# Mutating a minibinder against a VOC domain-containing protein

The target is a VOC domain-containing protein from Actinomycetota.

Target sequence: MELRYLYVGSPDVGRAVAAWLRVPGAKARWRFRHFGADVAAIDVGSAPVVLLADHRPPGSILPIYAVDDLDSSLETLEEAGWSRDVGPMGTPEGLACVVRHDDGGTIALLKVERPNAMDSAYADGANAHAVRLAAAP

Starting binder: MELEKLSKEKLLELIGFFGVYILFGRGPKGKYSKAFVEEIEEYAEYIKEILKYNEEYLPKEDIEELRKLFEKRLKEFRKAVEKQ

Predicted structure:
């Protein structure tokens, strides 16, 4: 499996994005607002992509691993003592599941079926949920 | 929240974000807060309304597919809330 995202709890996504854009090579990839939830993706030039989200606990970091087969990966982790928290459930990119272990913490697994879904949704200039980022001074 | 004409792809995106919020919405203690549950139920109501609004603009097969995906996610969410 490959680390694809770090899901970072960020109470003020706009300020977090601005802080990241000062890092050389970092780019805002997309940002959406749905029902008051604000999520932005920061591309730092390599995996993982950083997700800044105000619906996650402040300061939390959830690793999201891309897997080739979600069912077999879940079986392997469950045999190792991990349990499903929520899911499997559909996301724009594919099926995902959060798994927990008392000693190992919490991660998510994602079967990527539509790798460009978020970029395509953001590229649509008429998407009312897309938040357009102003150029940093 | 205003209802509008949306393509199948945008409705699928909306239901996908519903899934994301449910999947990743548990707090530090591994539970959904009461406030979060209320927000998700409001979001679910909006999705029901916007799917109904778009019934006359999209093929019935597409609306039924989208509704099944949404209802599955909502059912799983409510089950997770009951178990915590």
């Amino acid at each position: 499996m490959e680390l694809r995202y770090l899901y970072v709890g960020s109470p003020d996504v706009g300020r977090a994005v601005a802080a990241w854009l000062r890092v050389p090579g970092a780019k805002a990839r997309w940002r959406f607002r749905h029902f008051g939830a604000d999520v932005a993706a920061i591309d730092v030039g390599s995996a993982p992509v950083v997700l800044l989200a105000d619906h996650r606990p402040p300061g939390s970091i959830l690793p999201i691993y891309a897997v080739d087969d979600l069912d077999s990966s879940l079986e392997t982790l469950e045999e190792a003592g991990w349990s499903r928290d929520v899911g499997p459930m559909g996301t724009p990119e594919g099926l995902a599941c959060v798994v927990r272990h008392d000693d190992g913490g919490t991660i998510a697994l994602l079967k990527v079926e539509r790798p460009n879904a978020m970029d395509s949704a953001y590229a649509d200039g008429a998407n009312a949920h897309a938040v357009r980022l102003a150029a940093a001074p | 929240m205003e209802l509008e004409k949306l393509s199948k792809e945008k409705l699928l995106e909306l239901i996908g974000f519903f899934g994301v919020y449910i999947l990743f919405g548990r707090g530090p203690k591994g539970k959904y807060s009461k406030a979060f549950v209320e927000e998700i139920e409001e979001y679910a109501e909006y999705i029901k309304e916007i799917l109904k609004y778009n019934e006359e603009y999209l093929p019935k097969e597409d609306i039924e597919e989208l509704r099944k995906l949404f209802e599955k996610r909502l059912k799983e969410f409510r089950k997770a809330v009951e178990k915590q």

Every structure and binding outcome here comes from a computed prediction of the interface, not from a measurement.

1. The starting binder is our first reference, the best design so far, and it receives K10N and G19K. K10 forms a salt bridge with target D124, while G19 grazes target M89 and G90. The modelled interaction gets weaker, with no reliable pose. Losing the charge pair could be responsible, as could crowding a lysine into a glycine's space.

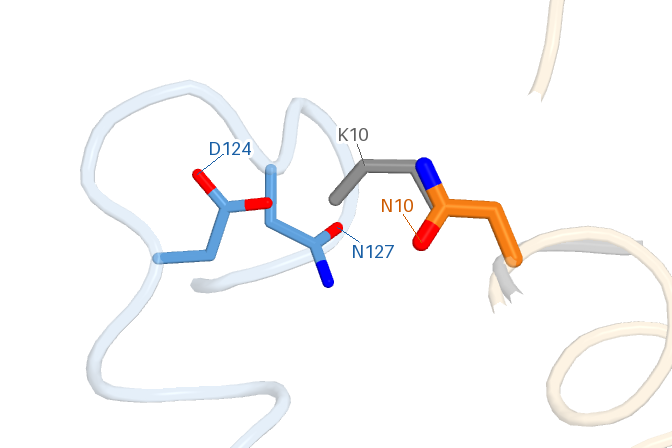
K10N near target D124 and N127, overlaid on the earlier pose, with the old side chain gray, the new one orange and target residues blue. These views use one predicted model apiece and draw its polar contacts as dashes; the text goes by what most predictions agree on, which may be fewer bonds.

2. L14F and G16Q enlarge residues that only brush the target, L14 at H34 and G16 at G90, T91 and P92. The pair is predicted to be harmless but no improvement, so the reference stays. F14 reaches target H129 and Q16 rests on T91 and P92, showing that added contact need not pay.

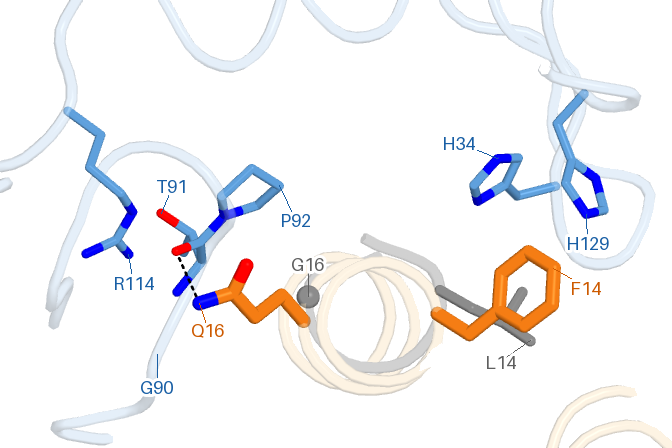
G16Q and L14F with target H34, T91, P92 and H129.

3. F17S and Y21E remove aromatic rings. F17 sits against target F32, H34 and M118, and Y21 against target H34, A37 and H55. This step is predicted to be harmful, and the pose becomes uncertain. A serine probably cannot cover F17's largely hydrophobic patch, though the glutamate may share the blame.

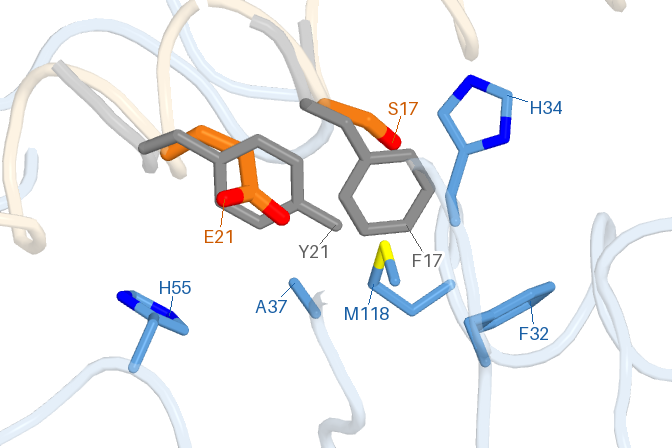
Y21E and F17S with target F32, H34, A37, H55 and M118.

4. F17N comes with L23V and Y46V. Besides F17's patch, this involves target V86, A96 and V98, which hold L23, and target F35, which meets Y46. The modelled interaction gets much weaker and has no dependable placement. All three side chains shrink, so lost nonpolar surface is a plausible cause.

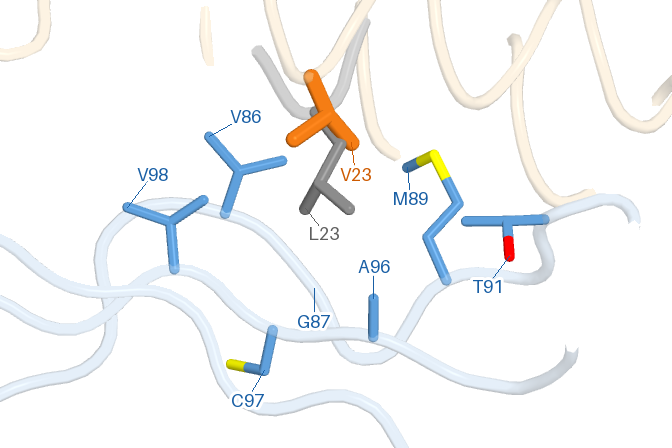
L23V overlaid on the earlier pose, near target V86, A96 and V98.

5. Next are F17D, I22V and L23F, at the same F17 and L23 sites and at I22, which leans on target M89. The combination is predicted to be harmful, leaving the binding geometry unresolved. Burying an aspartate is usually costly, and a ring may not fit where L23 does.

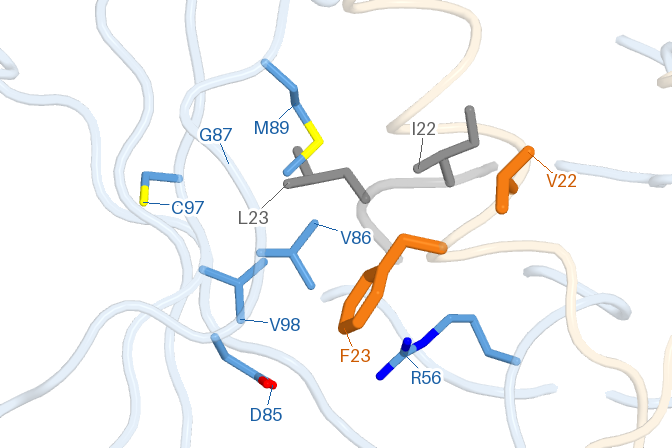
L23F and I22V with target V86, M89 and V98.

6. R26Y and Y43M alter a binder loop and the second helix. R26 pairs with target D85 and lies against V86, while Y43 touches target F35. Here the modelled interaction weakens, and no trustworthy pose emerges. The missing salt bridge is one suspect, but neither mutation is tested alone.

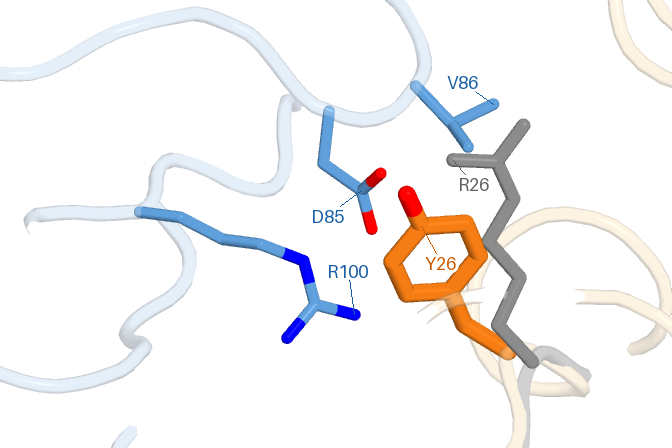
R26Y overlaid on the earlier pose, near target D85, V86 and R100.

7. V20S and Y43D put polar residues where V20 meets target T91 and Y43 meets target F35. The pair is predicted to be helpful and gives us a new reference. Both positions keep their partners. Binder L14 and F18 now reach F35 as Y46 leaves it, and F17 gains target P92. Smaller side chains may let the first helix settle differently.

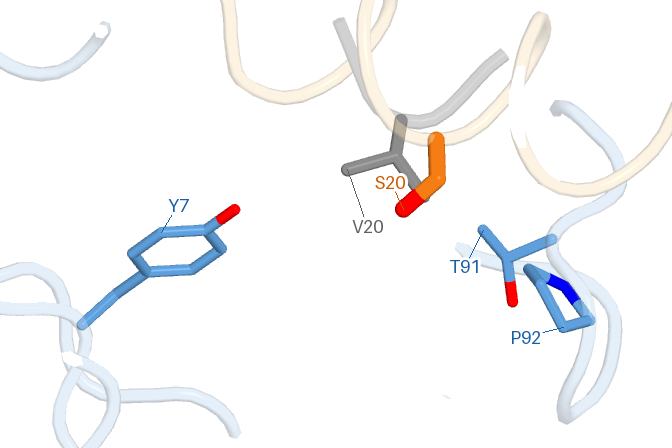
V20S with target Y7, T91 and P92.

8. L69Y and A80L change third-helix residues that have no consistent contact with the target. The modelled interaction gets stronger, and both are carried forward. L80 reaches target V86, while Y69 still has no stable partner and binder E13 loses its hydrogen bond to target N127. Extra hydrophobic cover on V86 is the most visible explanation, although it is not isolated.

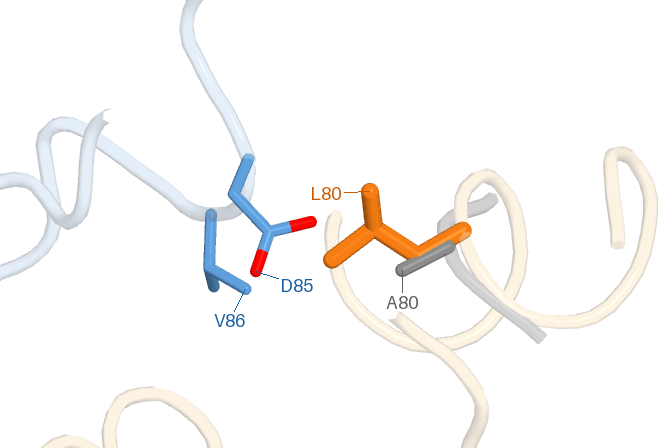
A80L beside target D85 and V86.

9. K10H, G16T and I47R come together. K10 pairs with target D124, G16 skims target G90 to P92, and I47 rests on target F35. The set is predicted to be very harmful. H10 trades the salt bridge for a hydrogen bond to target N127, and T16 contacts T91 and P92. R47 leaves F35, as do binder L14 and F17, and F17 also loses target F32. The lost charge pair and disturbed aromatic packing probably outweigh the gains.

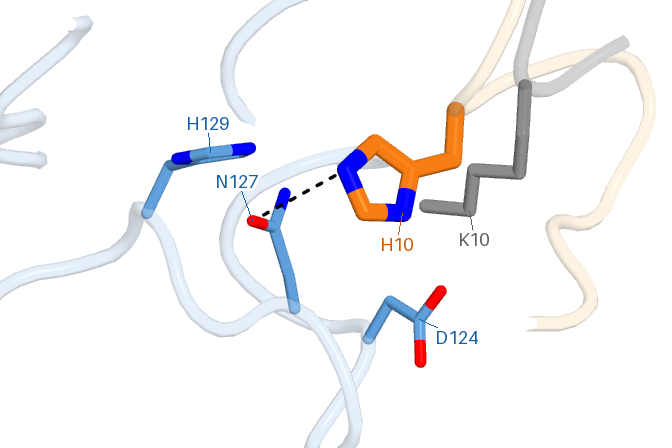
K10H with target D124, N127 and H129.

10. Y21S is paired with R73E. In the reference, Y21 touches target F35, A37 and H55 and hydrogen-bonds to the F35 backbone, while R73 lies over target M89 and G90. The modelled interaction strengthens, making this the reference. S21 hydrogen-bonds to target H34, including its backbone. E73 keeps M89 and bonds to the G90 backbone, and binder Y69 reaches G90. The ring at 21 looks dispensable, which points toward F17S, or the particular choice of glutamate, in step 3.

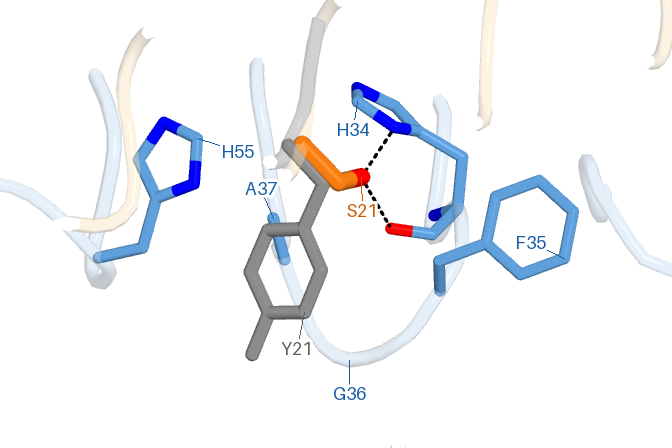
Y21S with target H34, F35, A37 and H55.

11. L23F returns, this time with D43E. L23 nestles among target V86, A96 and V98, and D43 touches target F35. The step is predicted to be strongly harmful, with no credible pose. Together with step 5, this suggests that the site is too tight for phenylalanine, though a longer acid at 43 could contribute.

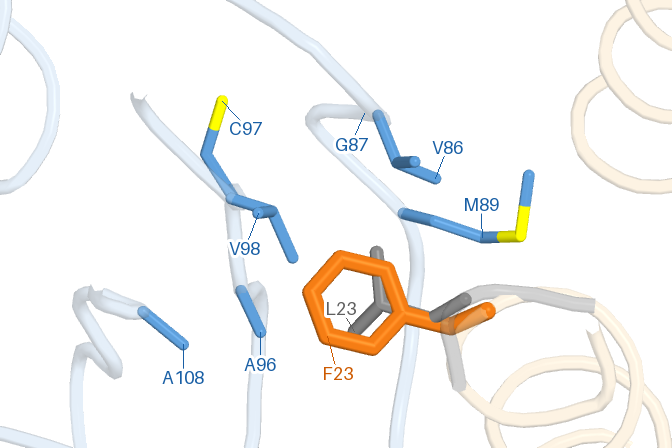
L23F among target V86, A96, V98 and A108.

12. E13F, F36L and E73I follow. E13 touches target A121 and hydrogen-bonds to N127, F36 grazes target F35, and E73 contacts target M89 and the G90 backbone. These are predicted to be helpful, and all enter the reference. F13 spreads across target F32, P92, M118 and A121, plausibly extending the hydrophobic cluster around binder F17. I73 covers M89 and G90, binder Y69 bonds to the target T91 backbone, and L36 has no lasting contact.

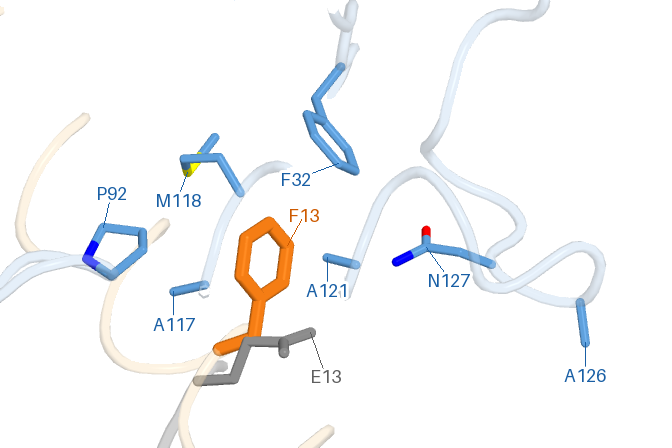
E13F with target F32, P92, M118, A121 and N127.

13. L12Q, I22L and L23P all fall in the first helix. L12 touches target R114, I22 target M89, and L23 target V86, M89, A96 and V98. The modelled interaction gets weaker. Q12 keeps R114, but L22 and P23 only skim the surface, and binder F24 and R26 lose target I64 and V86, respectively. Proline probably both empties the leucine's site and distorts the helix.

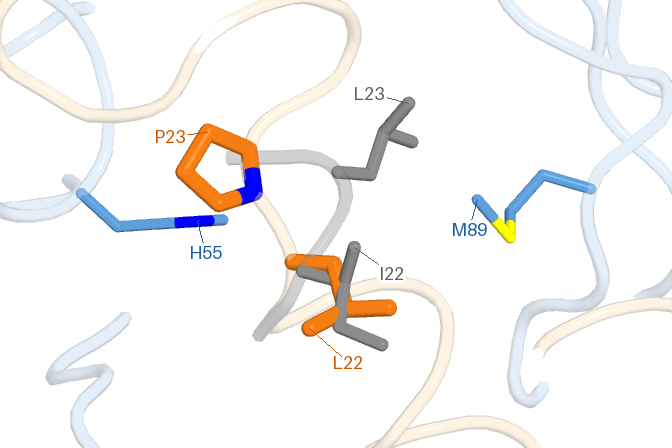
L23P and I22L near target H55 and M89, with the old binder overlaid on the new pose.

14. F17Y adds a hydroxyl to the ring contacting target F32, H34, P92 and M118, while I73V trims the residue over target M89 and G90. These conservative mutations are predicted to be harmful. Y17 keeps its partners and hydrogen-bonds to the backbone of target F32 and A37, whereas V73 loses G90. The new bonds may not repay the cost of burying a hydroxyl, or the shorter valine may be the problem.

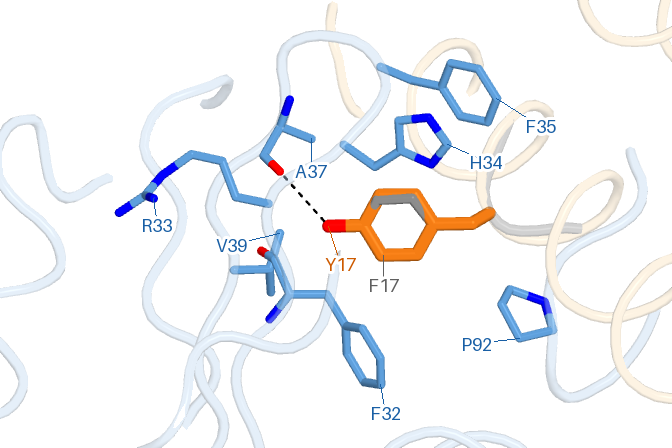
F17Y with target F32, H34, A37 and P92.

15. R26H and I47V replace the arginine that pairs with target D85 and the isoleucine on target F35. The modelled interaction is essentially unchanged, and the reference stays. H26 gives up D85 but retains target V86, and V47 still meets F35. The salt bridge appears optional here, so its loss alone may not explain step 6.

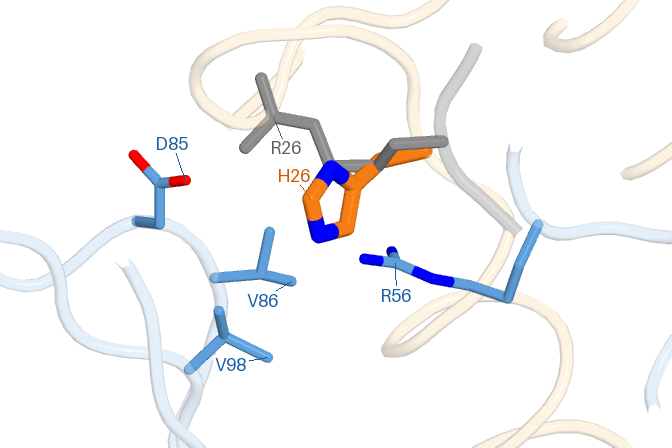
R26H with target D85 and V86.

16. M1Q changes the terminal residue on target F35. Y69F removes the hydroxyl from a ring that touches target G90 and hydrogen-bonds to the T91 backbone. The pair is predicted to be harmless, without any gain, and is not kept. Q1 only brushes target H34, while F69 stays on G90. Neither the methionine contact nor the hydrogen bond seems essential.

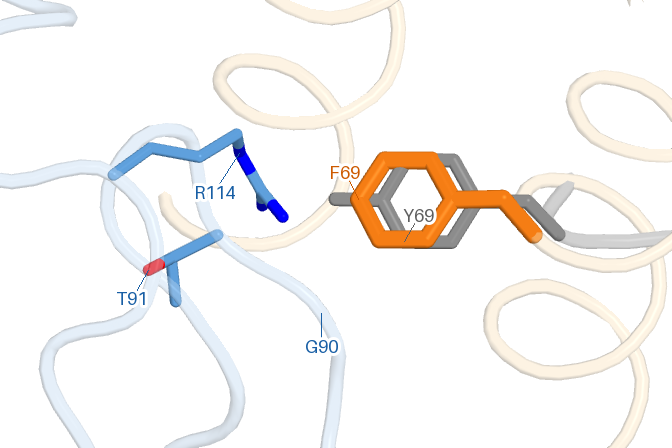
Y69F with target G90, T91 and R114.

The best design is the reference from step 12, carrying E13F, V20S, Y21S, F36L, Y43D, L69Y, R73I and A80L. It has a confidently modelled interface and is predicted to bind much more strongly than the starting binder.

Final binder: MELEKLSKEKLLFLIGFFGSSILFGRGPKGKYSKALVEEIEEDAEYIKEILKYNEEYLPKEDIEELRKYFEKILKEFRKLVEKQ

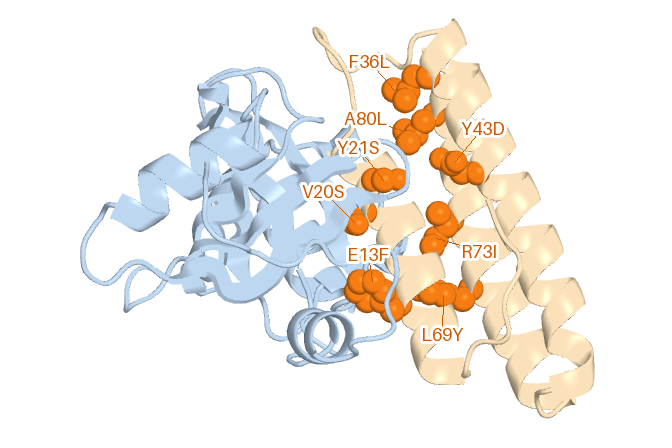
The final complex, with the target pale blue, the binder pale orange and side chains that differ from the start as orange spheres.

So what does this target want? Most mutations came in groups, so individual preferences are inferences. The predictions favor a hydrophobic first helix, with phenylalanines at binder positions 13 and 17 over target F32, P92 and M118, and leucine at 23 among target V86, A96 and V98. Binder F24 sits against target Y7, L62, I64 and V98, though it was never varied.

Around that core, the favored design has small serines at 20 and 21, isoleucine at 73 and an aromatic ring at 69 along target M89 and G90, and lysine at 10 facing target D124. Binder L14, F18 and I47 provide nonpolar cover for target F35. The salt bridge at 26 and the hydroxyl at 69 look expendable.

The predictions argue against replacing K10, F17 or L23, since every variant that does so fares worse. In particular, they disfavor polar groups at 17, a smaller, bulkier or helix-breaking residue at 23, and possibly arginine at 47.